The starting design was a nanobody (VHH) set against the FeS cluster biogenesis domain-containing protein from Alicyclobacillus. All structures and binding effects described here were computed, and none was measured.

Target sequence: MMMMLLTERCSHQLSKVQLAKDSYIRLSAEYEGGGCGCSVAVQMKVDERISEDECSVANGISFLMDKHSQAVLGDSVFELDFKDHLGYVLKTPNETLAYGIRLEQ

Starting nanobody: EVQLVESGGGLVQAGGSLRLSCAASGSVSSNSTMGWYRQAPGKQRVVVASISSGLSTDYSNSVKGRFTISRDNAKNTVYLQMNSLKPEDTAVYYCWLWQYSGSFYWGQGTQVTVSS

Predicted starting complex, target first:
Amino acid sequence: MMMMLLTERCSHQLSKVQLAKDSYIRLSAEYEGGGCGCSVAVQMKVDERISEDECSVANGISFLMDKHSQAVLGDSVFELDFKDHLGYVLKTPNETLAYGIRLEQ
Amino acid sequence: EVQLVESGGGLVQAGGSLRLSCAASGSVSSNSTMGWYRQAPGKQRVVVASISSGLSTDYSNSVKGRFTISRDNAKNTVYLQMNSLKPEDTAVYYCWLWQYSGSFYWGQGTQVTVSS
Repeated sequence: MMMMLLTERCSHQLSKVQLAKDSYIRLSAEYEGGGCGCSVAVQMKVDERISEDECSVANGISFLMDKHSQAVLGDSVFELDFKDHLGYVLKTPNETLAYGIRLEQ
Repeated sequence: EVQLVESGGGLVQAGGSLRLSCAASGSVSSNSTMGWYRQAPGKQRVVVASISSGLSTDYSNSVKGRFTISRDNAKNTVYLQMNSLKPEDTAVYYCWLWQYSGSFYWGQGTQVTVSS
């Protein structure tokens, strides 16, 4: 289960992006190095939905996550925020998962 | 600052029903989301359901069709109606609240036990 929550700052930042009709924002996650697999790398890009994608709508914006990324991130509520000098920031209620995320088109 | 108080937990036979309540007090913004997590013995805490201030809802697949989340914005209170309860629903149920500014708050939890 993926449930997206967008902060006011994030919603404002995303409103500046000109998305084509039927475009979605994909969140992709991978375990990155460090031996134990403790860190997660997260990417955001404009993409098309495929049938296995989990989809969540927040503030009129549709987000996608494939099965692999769902396994990496788990069943949770995800907050997406934006900070001027950090870019996008992804959190759960318990921790910050990633920051410095850029939206790739 | 926001405080959350859960109530309504207890012991119930399989197939029975319970209704959980969670009241939020303090500085609750008009744009907030409330919901429930649960933690079964020996398992990780997982999301159950959520409801926005605009009354849009989401449910985990394990509870769809059996549980109903609702919200009274005037009282800043969220409810979880749990029907057709199963032993697998036995858990501590935690209320949570998220504010649009990026703040999360948790309740202390209420125990639900479903006996066969």

Residues are numbered sequentially along each chain, not by an antibody scheme. The nanobody lay across the target strands carrying M3, L5 and V77. In CDR3, W96 covered target M3 and V77, W98 lay along target L5 to T7 and hydrogen-bonded to E79, Y100 paired its backbone with target E8, and F104 reached from target L5 to P93. CDR1's T33 met target L5, and CDR2's S50 and D58 met target M3. Framework residues Y37, V47 and W106 completed the interface.

## Mutant 1: Y100R, F104I

Y100R with F104I scored far below the starting design. No reliable pose emerged, so the new contacts were unknown. The mutations removed two aromatic rings, one against target T7 and E8 and the other against target L5, V77, E79, T92 and P93.

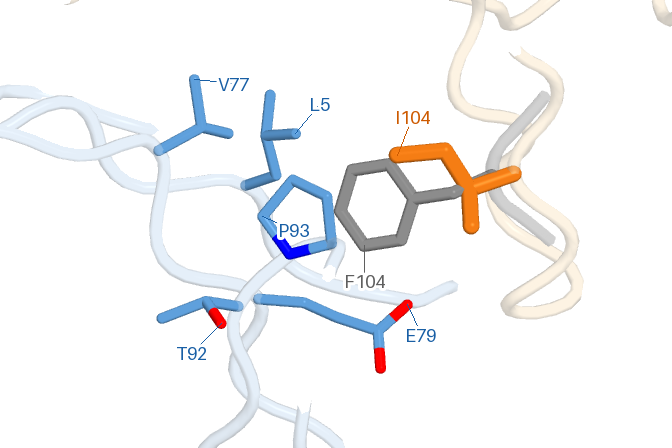
F104I overlaid on the earlier pose, with the old side chain gray, the new one orange, and target L5, V77, E79, T92 and P93 blue. Only one of the repeated predictions is pictured each time, with dashes for its possible hydrogen bonds; the description keeps to bonds found in a majority of the models.

## Mutant 2: S50P, F104G

S50P and F104G came out far behind the starting design in the prediction, and the complex could not be placed with confidence. Glycine gave up the whole F104 side chain, while proline may have distorted the binder strand facing target M3.

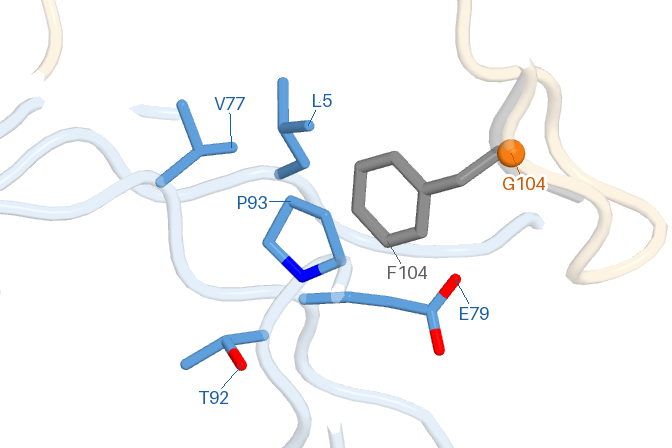
F104G overlaid on the earlier pose, beside target L5, V77, E79, T92 and P93.

## Mutant 3: Y59V, G102S

Combining Y59V and G102S gave a mutant that greatly underperformed the starting design in silico, with no dependable pose. Y59 had only grazed target M1, and G102 target T7, E79 and K91, so those contacts did not explain the drop.

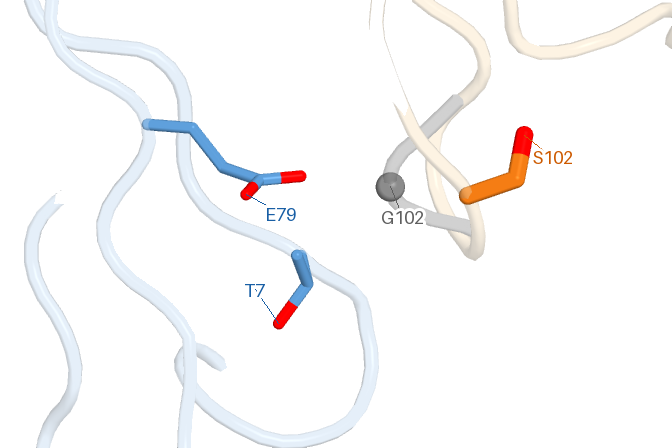
G102S with target T7 and E79.

## Mutant 4: T33I, F104D

T33I plus F104D was predicted to be strongly deleterious, leaving the starting design as the current lead. The pose was again uncertain. A carboxylate would probably be costly to bury against target L5, V77 and P93, though replacing T33 beside target L5 may also have mattered.

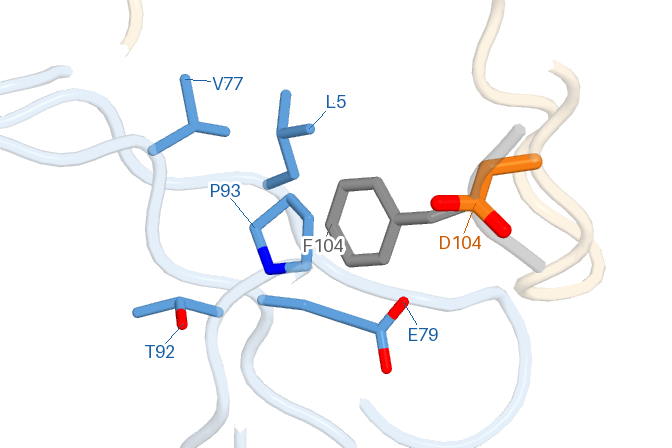
F104D with target L5, V77, E79, T92 and P93.

## Mutant 5: D58Q, Y100A

D58Q and Y100A came out far ahead in the prediction, and this mutant became the current lead. Q58 kept the packing against target M3 and added a hydrogen bond to target S56. A100 gave up packing on target T7 but retained both packing and the backbone hydrogen bond with E8, a bond that needs no ring. Either mutation could have driven the gain.

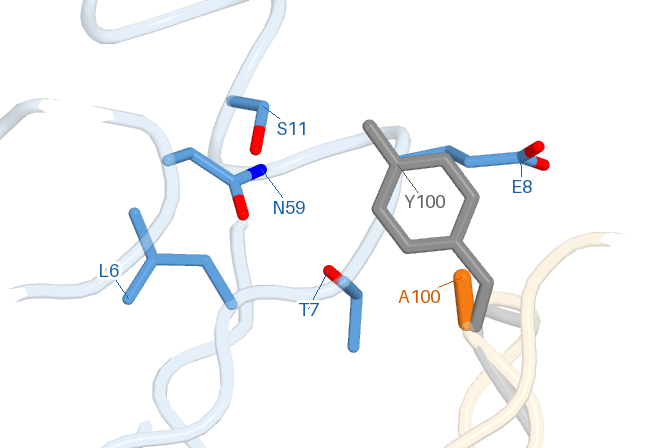
Y100A with target L6, T7, E8, S11 and N59.

## Mutant 6: T33Y, A100F

With T33Y and A100F, the design was far inferior to the current lead by the score. Y33 still met target L5, but F100 lost the backbone bond to target E8. W98 moved off target L6 and T7 toward V77, K91 and T92, and F104 left target L5, suggesting that the added bulk displaced CDR3.

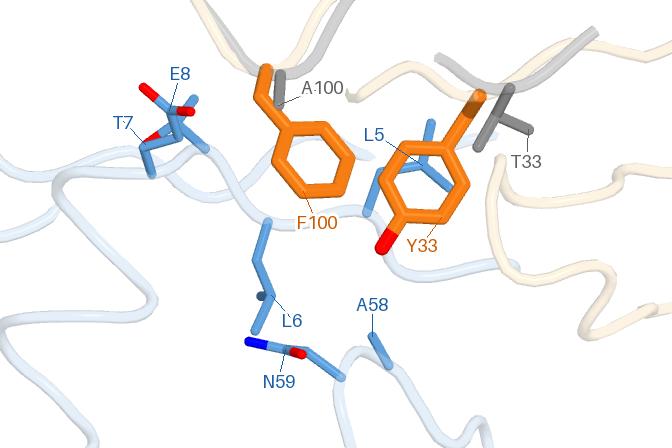
A100F and T33Y with target L5 to E8, A58 and N59.

## Mutant 7: T33I, Y59F

The T33I, Y59F mutant scored below the current lead. Isoleucine rested on target L5 as threonine had, and position 59 stayed marginal to target M1 and M3. F104 picked up target T92 while V47 lost target V77, an exchange that offered no clear explanation.

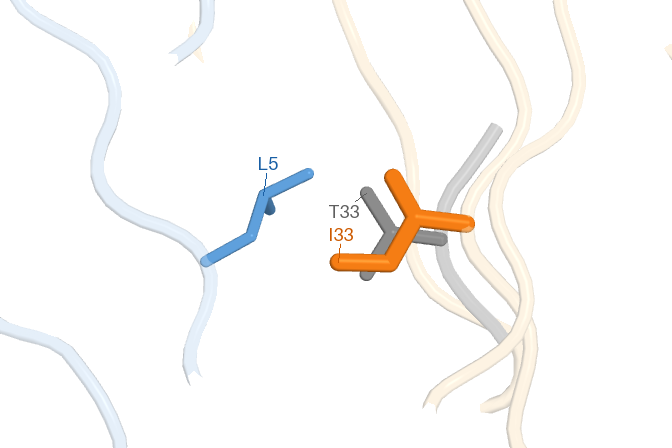
T33I with target L5.

## Mutant 8: G102E, F104G

G102E together with F104G underperformed the current lead in silico. Neither new residue held a stable contact, and the pose shifted. Y37 and V47 lost their packing on target V77, and new contacts, including a backbone hydrogen bond between binder R45 and target N94, apparently did not compensate. The F104 ring may have helped seat the whole face.

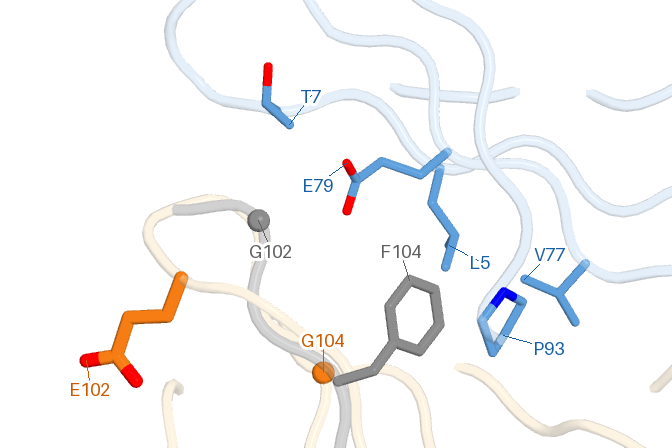
F104G and G102E with target L5, T7, V77, E79 and P93.

## Mutant 9: N31K, F104W

N31K and F104W were predicted to be beneficial as a pair, and both were carried forward. Where N31 had only brushed target E8, K31 formed a salt bridge. W104 no longer packed against target E79 but kept L5, V77 and P93, a nonpolar patch suited to a broad aromatic ring.

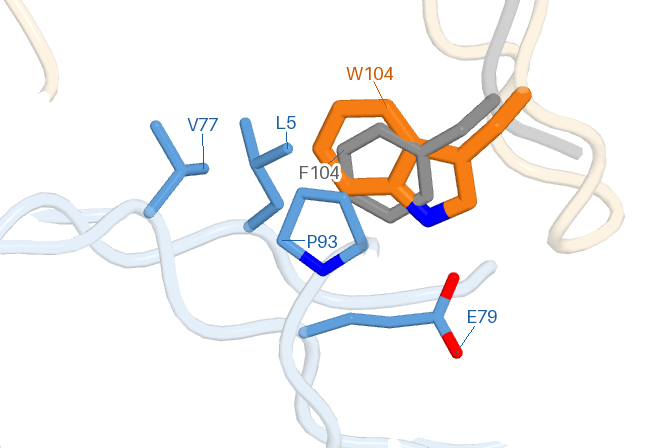
F104W with target L5, V77, E79 and P93.

## Mutant 10: S50D, A100R

S50D with A100R fell far behind the current lead in the prediction. Yet D50 packed more closely on target M3, R100 kept the E8 contacts and hydrogen-bonded to target S11, and V47 reached target D75. The cost of pressing a charge against methionine may have outweighed these additions.

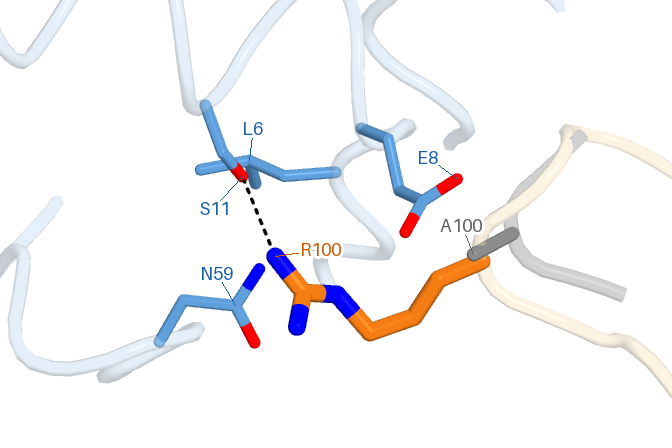
A100R with target L6, E8, S11 and N59.

## Mutant 11: S50M, S101N

The mutant carrying S50M and S101N outperformed the current lead in silico and replaced it. Serine had scarcely reached target M3, whereas M50 packed against both M3 and L5, and W96 also gained target L5. Position 101 still only skimmed target R9. Better hydrophobic filling was the likelier reason, although the mutations were not separated.

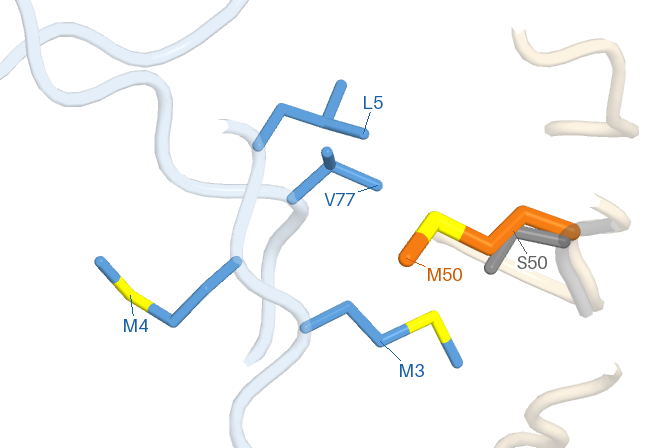
S50M with target M3, M4, L5 and V77.

## Mutant 12: W98Y, W104Q

W98Y and W104Q scored far below the current lead. Y98 kept target L5 and the hydrogen bond to E79 but lost L6 and T7. Q104 left target L5 and V77 and hardly reached P93. Y37 also lost its hydrogen bonds to target S76 and V77, so the large rings seemed to support neighbouring contacts too.

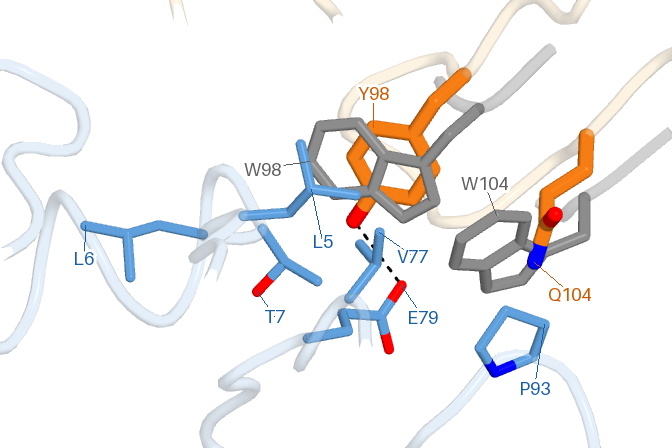
W98Y and W104Q with target L5, L6, T7, V77, E79 and P93.

## Mutant 13: Y59D, G102T

Y59D plus G102T was predicted to be strongly deleterious relative to the current lead. D59 remained peripheral, and T102 packed against target T7 and E79, which glycine had only grazed. The contacts did not account for the loss; strain within the nanobody was one possibility.

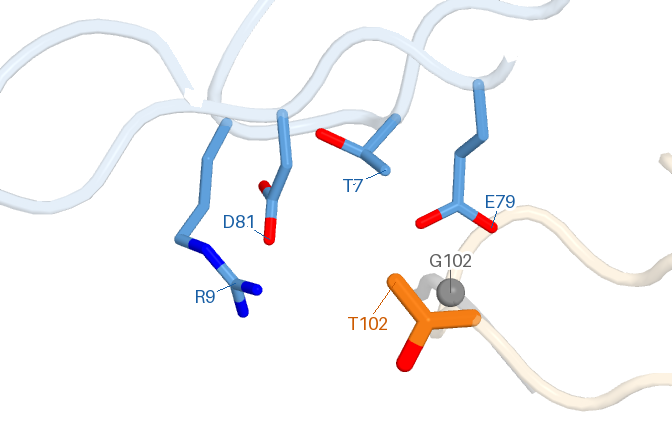
G102T with target T7, R9, E79 and D81.

## Mutant 14: Y59N, A100L

Y59N and A100L were predicted to be roughly neutral, and the current lead was kept. N59 stayed at the edge of target M1 and M3. L100 lost the packing on target E8 but preserved the backbone hydrogen bond, which may have been the more important contact.

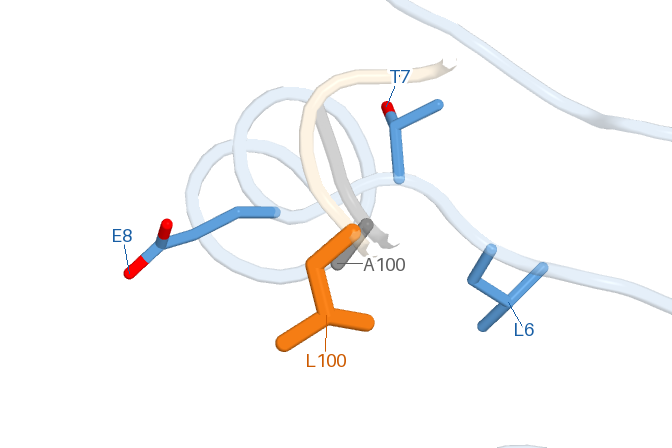
A100L with target L6, T7 and E8.

## Mutant 15: N101I, G102I

Introducing N101I and G102I made the design far inferior to the current lead by the score. I101 packed on target E8, while I102 had no lasting contact. A100 moved its packing from target E8 to T7, and S103 hydrogen-bonded to target E79. Adjacent branched residues may have forced an unfavorable loop shape.

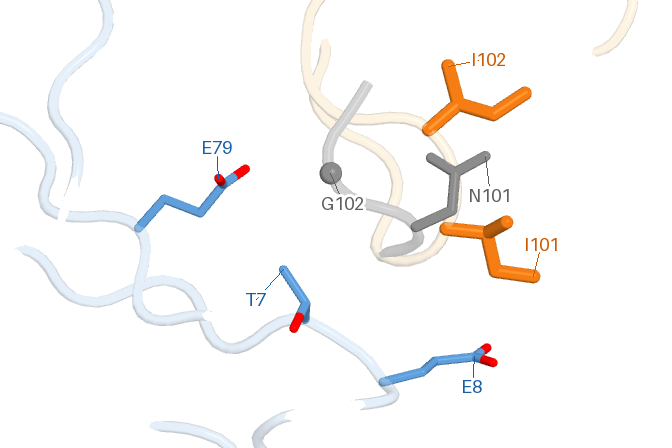
N101I and G102I with target T7, E8 and E79.

## Mutant 16: Y59F, G102R

Y59F with G102R came out behind the current lead in the prediction. Contacts at position 59 remained faint. R102 packed against target T7 but brought its positive charge near target R9 and K83, a plausible source of repulsion.

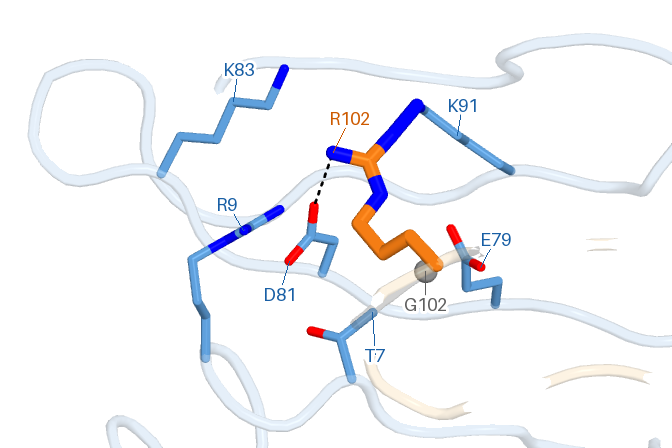
G102R with target T7, R9, E79, D81, K83 and K91.

## Mutant 17: M50Y, W98H

M50Y and W98H greatly underperformed the current lead in silico. Y50 retained target M3 and L5 and added a hydrogen bond to the M4 backbone, but Q58 lost target M3. Like tyrosine earlier, H98 kept target L5 and E79 while losing L6 and T7, suggesting that tryptophan's breadth mattered beyond its hydrogen bond.

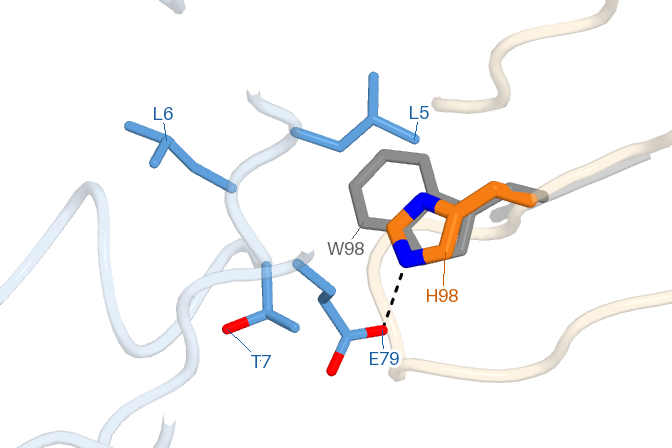
W98H with target L5, L6, T7 and E79.

## The final design

Mutant 11 was the best overall and scored far above the starting design. It carried N31K, S50M, D58Q, Y100A, S101N and F104W, and its interface was predicted with confidence.

Final nanobody: EVQLVESGGGLVQAGGSLRLSCAASGSVSSKSTMGWYRQAPGKQRVVVAMISSGLSTQYSNSVKGRFTISRDNAKNTVYLQMNSLKPEDTAVYYCWLWQANGSWYWGQGTQVTVSS

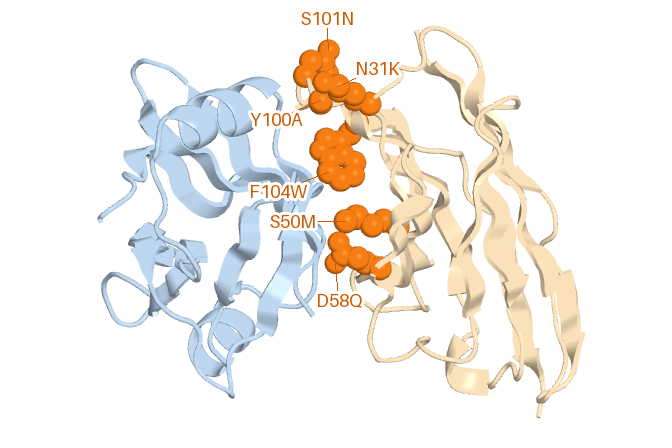
The final complex, with the target pale blue, the binder pale orange, and side chains that differ from the start as orange spheres.

## What the target wanted

The predictions favored broad nonpolar coverage of target M3, L5, V77 and P93. On the binder, this meant a flexible hydrophobic residue such as methionine at 50, tryptophan at 98 and a large aromatic at 104, supported by the unchanged V47, W96 and W106. Hydrogen bonds ran from binder Y37 to target S76 and V77, from W98 to target E79, and from the backbone at 100, where alanine sufficed, to target E8. K31 and Q58 arrived in improved mutants, but their respective salt bridge and hydrogen bond were not among the final design's main contacts.

The predictions disfavored mutants with smaller rings at binder position 98, non-aromatic residues at 104, aspartate or proline at 50, larger residues in place of T33, or any tested replacement of G102. Since every mutation was made alongside another, these preferences for single positions remain inferences.